# Designing a minibinder for a small secreted protein from Hypocreales

Target sequence: MQFSKILFALAATASAAPLAAREPDWIIQGLSRTCDAQDTSCTWNFSINDQQSEPTGCVYEVHAAGGQPASRSNGGPVTCGPYTVTSGWSGQFGEGAGFTTFAVHDYARNEIGYPAFTDSEVAAGNVPDKAFHVEKTN

Starting binder: QEEGEEEFREVFNLLWEARLEIAKGKGLSPKENLKEFKESLDKQDYPPEMKKGVERVYKRVLKELQ

A model of the two together, with the target as the first chain:
Amino acid sequence: MQFSKILFALAATASAAPLAAREPDWIIQGLSRTCDAQDTSCTWNFSINDQQSEPTGCVYEVHAAGGQPASRSNGGPVTCGPYTVTSGWSGQFGEGAGFTTFAVHDYARNEIGYPAFTDSEVAAGNVPDKAFHVEKTN
Amino acid sequence: QEEGEEEFREVFNLLWEARLEIAKGKGLSPKENLKEFKESLDKQDYPPEMKKGVERVYKRVLKELQ
């Protein structure tokens, strides 16, 4: 054998991330929602950044249900990498003041957070990244 | 103004469904799960009016679990 062997060790490392004194906030990045003209389907698109690894992309559809248009309907559960995401819409503050709350749950790490976005934020576009509190579920 | 309280109750119920798996894993009673859920929501950086809505629905659900 005339060639030096290129040793390509694919180490599947279960990296032990450094233990933090407290869980860092997670960040919702690049949040957007696009609905069809009839408001029968809306698509959420965003990334989840745990500040310890590359952000995880999340894309999912919400469909009109129960006599509500898609933009006022609940979504999920959906799996985005290690996260399970569920969303719910509320109009409790009156017409024009709707908002969506997410449950973002990492079952393997036993961590969950509940970020929220107003309809106004979503409609304006270019939603700023939003850090949110995360806590242990165990 | 109490407009939309029933709509927030629907959101609360949806997020509550996501919590049921957590409650089973931790052996929490419904009241214990509700308390943990409320504490988690209280730690979110929500607008003041949303925090008031959370409080109202929490009290109603707590009463229903009696």

All structures and binding effects here are computed estimates, and none has been tested experimentally.

## Round 1

What do E7D, R19K and L41P do together?

Predicted binding is reduced. Originally, the binder's Glu7 hydrogen-bonds to the backbone of target Gly91, while Leu41 rests against target Tyr114 and Arg19 grazes it. The variant cannot be placed reliably. Proline may disrupt helix 2, but its effect is not isolated.

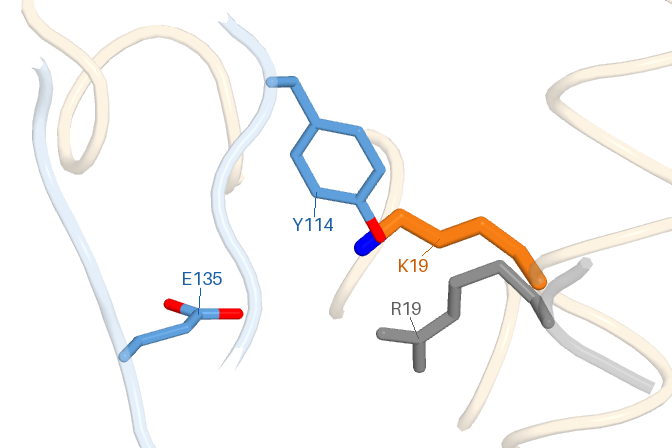
R19K overlaid on the earlier pose near Tyr114 and Glu135, with the old side chain gray, the new orange and target residues blue. These views use one predicted model apiece and draw its polar contacts as dashes; a bond that most other predictions lack is treated as absent in the text.

## Round 2

How does the loop change Q44E fare?

It is predicted to be tolerated, without gain, so the starting design remains the incumbent. Glutamate, similar in shape to glutamine, keeps the hydrogen bond to the backbone of target His133 and shifts its packing from target Tyr114 to Phe132.

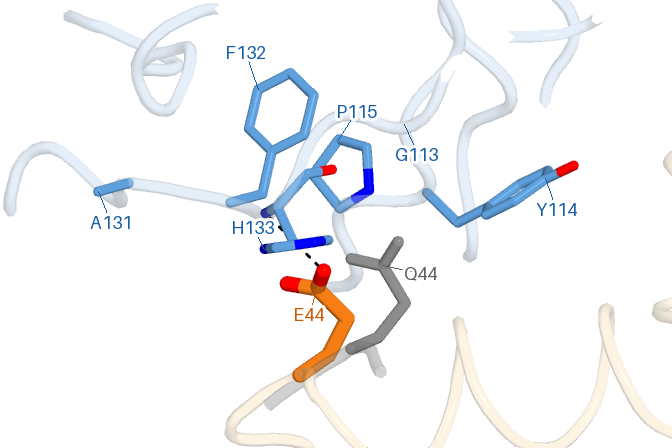
Q44E beside target Tyr114, Phe132 and His133.

## Round 3

What follows from R19V in helix 1?

The predicted effect is negative. Arg19 only brushes target Tyr114, yet valine leaves no dependable binding arrangement. That light contact explains little; lost charge or valine's poor helix propensity may matter.

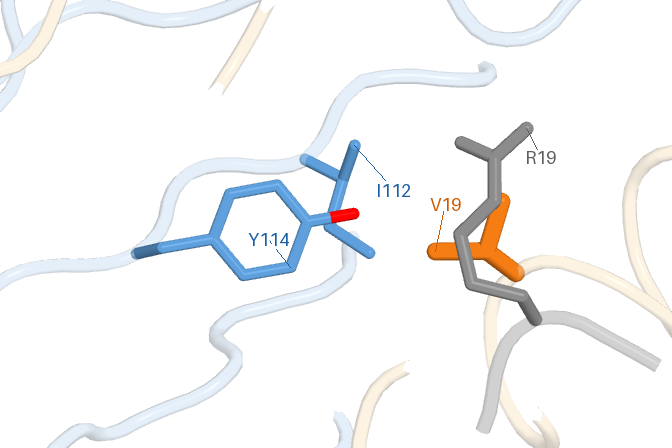
R19V near target Ile112 and Tyr114.

## Round 4

What happens when helix 1 takes V11I and L14V?

The modelled interface improves, making this the incumbent. Leu14 only skimmed target Asn74, Thr86, Ser87 and Gly88, whereas Val14 nestles against them. Position 11 trades packing on target Gly88 and Trp89 for faint contact with Ser90 and Phe99, and binder Ile22 gains target Ile112. The shorter valine may let the helix settle onto the strand, though neither change is tested alone.

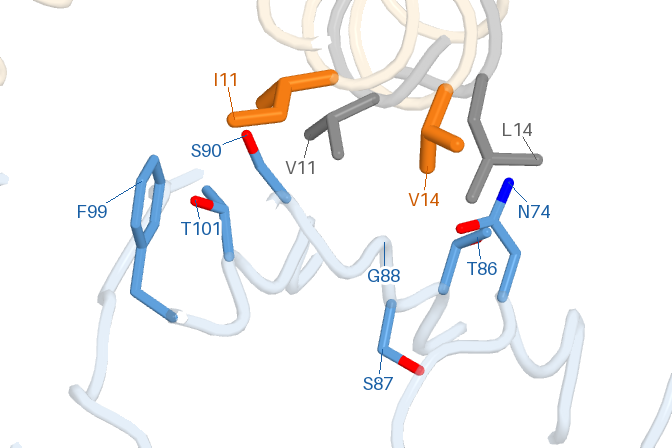
L14V and V11I facing target Asn74, Thr86, Gly88, Ser90 and Phe99.

## Round 5

What comes of I22A, Y46F and Q66R?

The combination is predicted to be damaging. Ala22 loses target Ile112, despite gaining target His105 and a backbone hydrogen bond to Thr137. In the binder's loop, Phe46 still packs but lacks the hydroxyl to bond with the backbone of target Tyr114. Either loss could be responsible; position 66 makes no lasting contact.

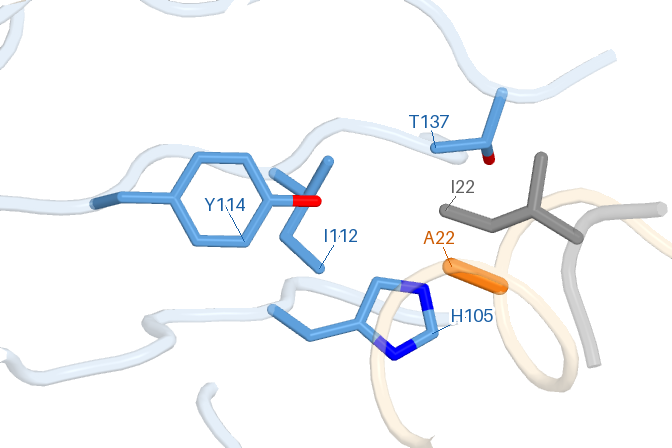
I22A among target His105, Ile112 and Thr137.

## Round 6

How does helix 1 respond to G4K, L15K and R19L?

Predicted binding is greatly reduced, with no reliable placement. The incumbent's Leu15 sits against target Thr101, Ala103 and Tyr114, and its Arg19 now forms a salt bridge with target Glu135. Burying a charge and removing that bridge are both plausible causes. Binder Gly4 has no steady contact to lose.

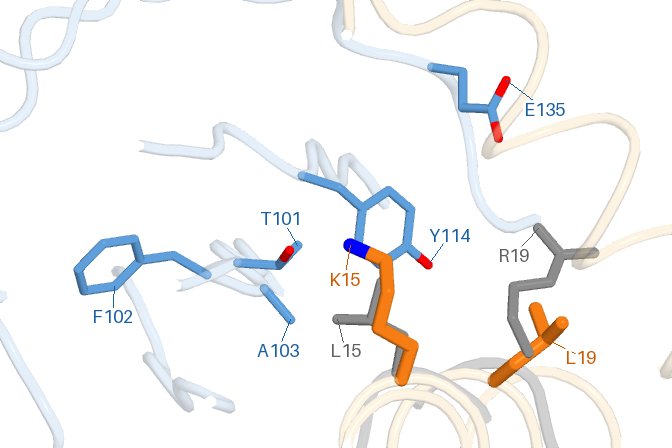
L15K and R19L near target Thr101, Ala103, Tyr114 and Glu135.

## Round 7

Do E21M, I22N and Y46F help or hurt?

The modelled interface deteriorates. Met21 still touches target Tyr107 but loses glutamate's hydrogen bond to it. Asn22 leaves target Ile112 and Thr137 for His105 and Tyr107, and Phe46 again gives up the bond to target Tyr114. Each loss may contribute.

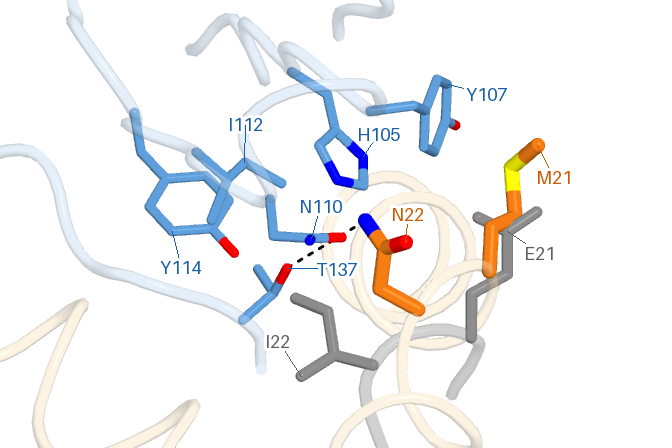
I22N and E21M beside target His105, Tyr107, Ile112 and Thr137.

## Round 8

What is the effect of F8W, A18V and I22R?

It is negative in the prediction. Arg22 keeps target Thr137 but loses Ile112, a hydrophobic partner probably better suited to isoleucine. Binder Glu21 also parts from target Tyr107. The other enlargements offer little: Val18 merely grazes target Thr86 and Ile112, and position 8 remains unengaged.

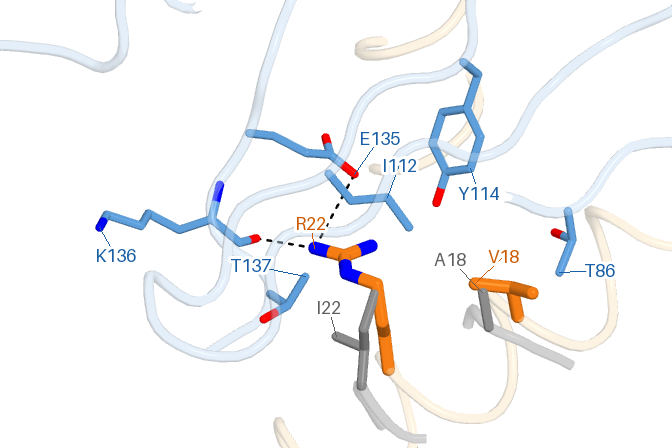
I22R and A18V near target Thr86, Ile112 and Thr137.

## Round 9

How do the aromatic changes G4F and L15Y perform?

They reduce predicted binding. Tyr15 retains target Thr101 and Tyr114 but loses Ala103, suggesting that a flat, larger ring fits this patch less well than leucine. Position 4 still finds no steady partner.

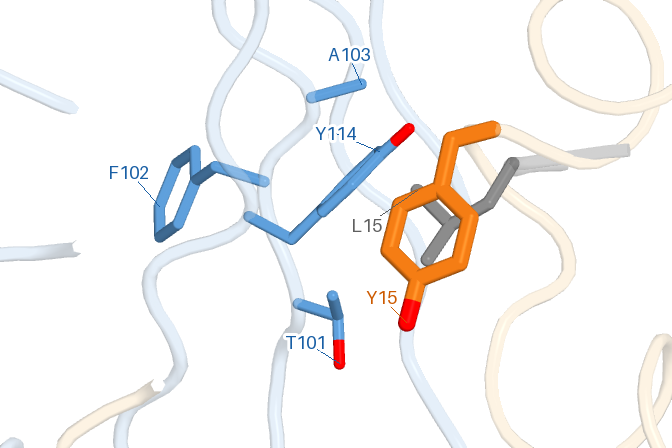
L15Y with target Thr101, Ala103 and Tyr114.

## Round 10

What about F8Y with I22N?

The predicted effect is strongly negative. Tyr8 reaches target Gln92 and Asn22 hydrogen-bonds to target His105, but packing on target Ile112 disappears, as does the bond from binder Glu21 to target Tyr107. The new contacts apparently cannot replace the old ones.

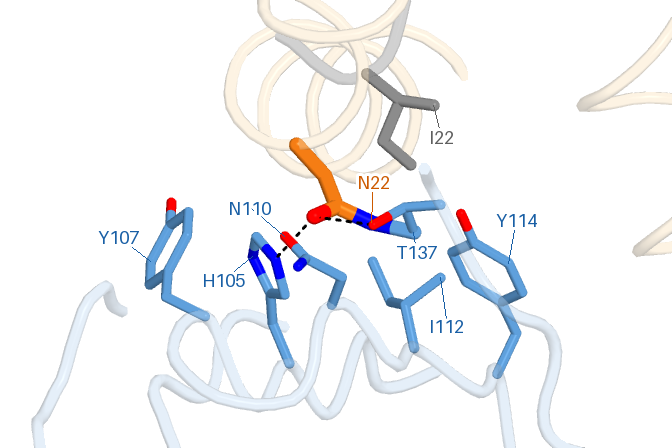
I22N amid target His105, Tyr107, Ile112 and Thr137.

## Round 11

What does E49P do in helix 3?

It is predicted to be damaging. Pro49 lies against target Phe93, which glutamate hardly reached, and binder Leu41 gains target Tyr114. These added contacts do not explain the decline.

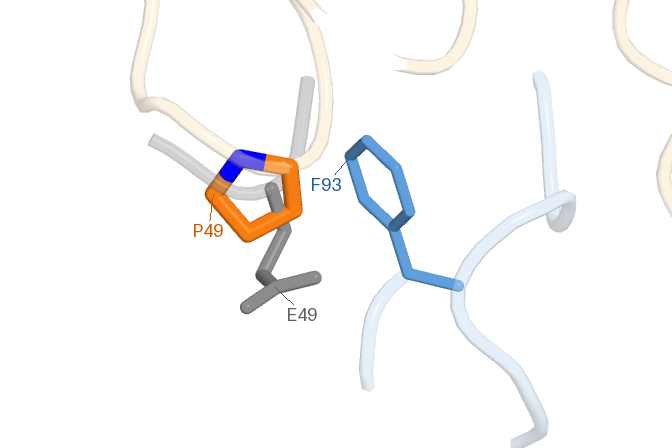
E49P next to target Phe93.

## Round 12

Does the charge reversal E55K in helix 3 matter?

Predicted binding is improved, and Lys55 joins the incumbent. Neither side chain touches the target steadily, although binder Ile11 gains target Phe93. The benefit seems indirect, perhaps through electrostatics or helix positioning.

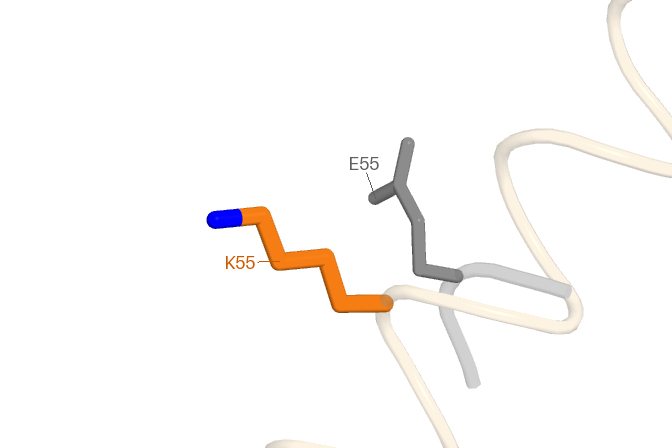
E55K, with no target residue near enough to draw.

## Round 13

How does E49P fare with Lys55 present?

Again the modelled interface deteriorates. Pro49 gains target Phe93, while binder Asn13 loses its hydrogen bond to target Asn74. That loss is not seen in round 11, so it cannot explain both results.

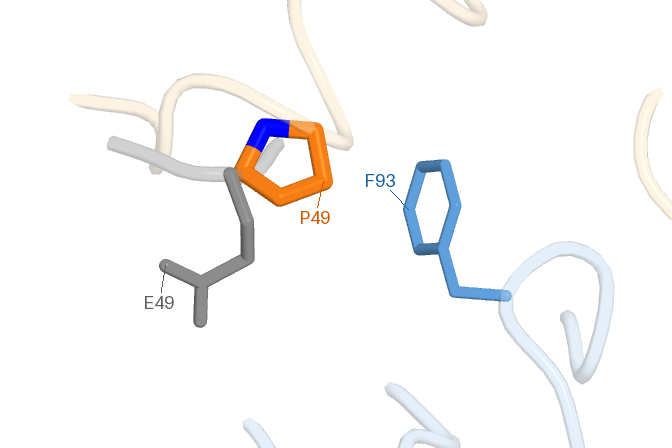
E49P alongside target Phe93.

## Round 14

What does the charge reversal E10R do in helix 1?

Predicted binding falls sharply. Glu10 makes a backbone hydrogen bond with target Ser90, whereas Arg10 holds no steady contact. Binder Ile11 and Val14 also lose target Phe93 and Gly88, respectively, suggesting that this stretch of helix is dislodged.

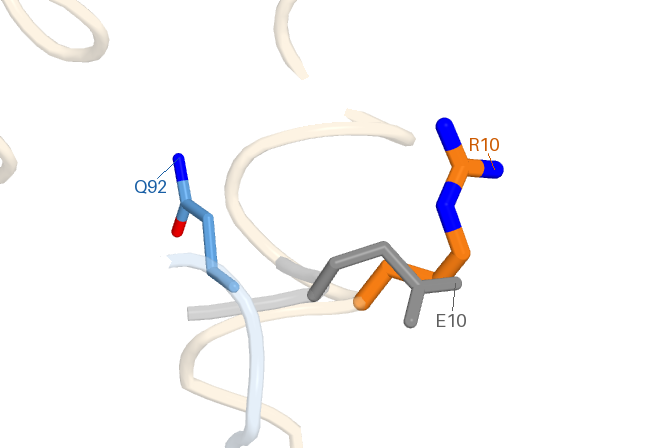
E10R near target Gln92.

## Round 15

What results from combining D42E, E49P and G53A?

The trio is predicted to be advantageous, and all three enter the incumbent. Pro49 and Ala53 both press against target Phe93, which Gly53 only grazed, while binder Ile11 releases it. Position 42 has no steady contact either way. Since E49P alone was unfavorable twice, its companions probably matter: alanine may steady helix 3 and add nonpolar surface for the ring, though this is not isolated.

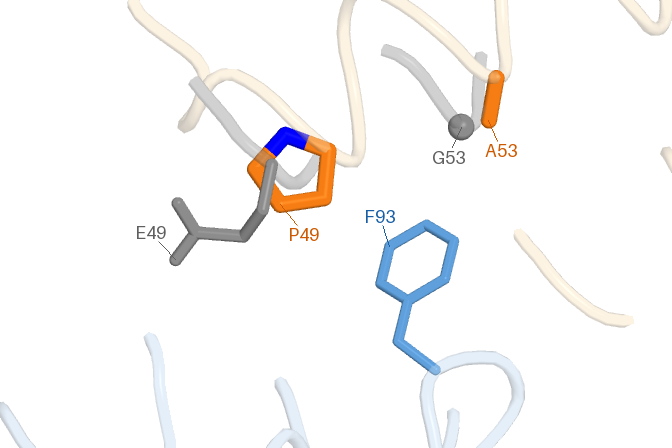
E49P and G53A beside target Phe93.

## Round 16

What happens with L15H and S40H?

The modelled interface deteriorates severely. His15 keeps leucine's partners and adds target Ser87, Phe102 and a hydrogen bond to the Thr101 backbone. In helix 2, His40 packs broadly and swaps serine's bond to target Glu135 for one to the His133 backbone. However, binder Val14 loses target Thr86 and Gly88, and binder Gln44 loses target Tyr114. Burying bulky polar rings may cost more than their contacts return.

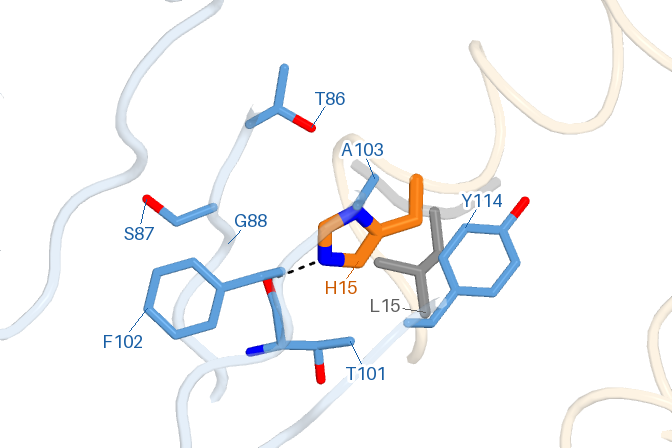
L15H among target Ser87, Thr101, Phe102, Ala103 and Tyr114.

## What this target wants from a binder

The best design comes from round 15 and carries V11I, L14V, D42E, E49P, G53A and E55K. Its predicted binding is far better than the starting design's, and its interface is modelled with confidence.

Final binder: QEEGEEEFREIFNVLWEARLEIAKGKGLSPKENLKEFKESLEKQDYPPPMKKAVKRVYKRVLKELQ

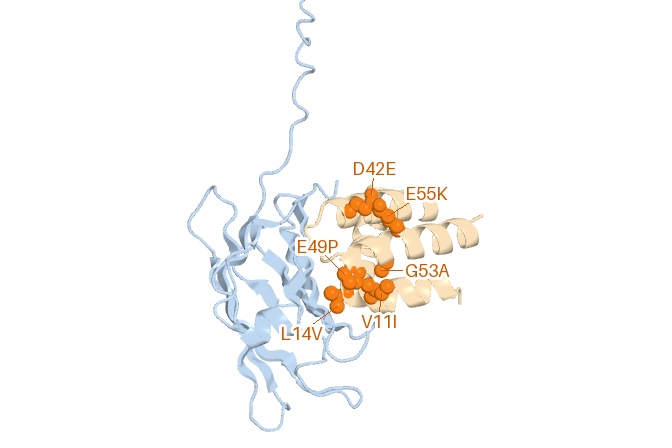
The final complex, with the target pale blue, the binder pale orange and changed side chains as orange spheres.

Along helix 1, the predictions favor aliphatic side chains: Val14 on the target strand from Thr86 to Gly88, Leu15 on target Thr101, Ala103 and Tyr114, and Ile22 on target Ile112 and Thr137. In helix 3, they favor nonpolar Pro49, Met50 and Ala53 together around target Phe93.

They also favor keeping the surrounding polar pairs. Binder Glu10 bonds with target Ser90 and Gln92, Glu21 with target Tyr107, and Arg19 and Ser40 with target Glu135. The binder's loop residues Gln44 and Tyr46 hold the target backbone at His133 and Tyr114.

The models argue against Arg10, Val19 and Pro49 as lone changes. Mostly from combined changes, they also disfavor charged or aromatic residues at position 15, small or polar residues at 22, and removing the Tyr46 hydroxyl. Extra contacts alone do not ensure better predicted binding.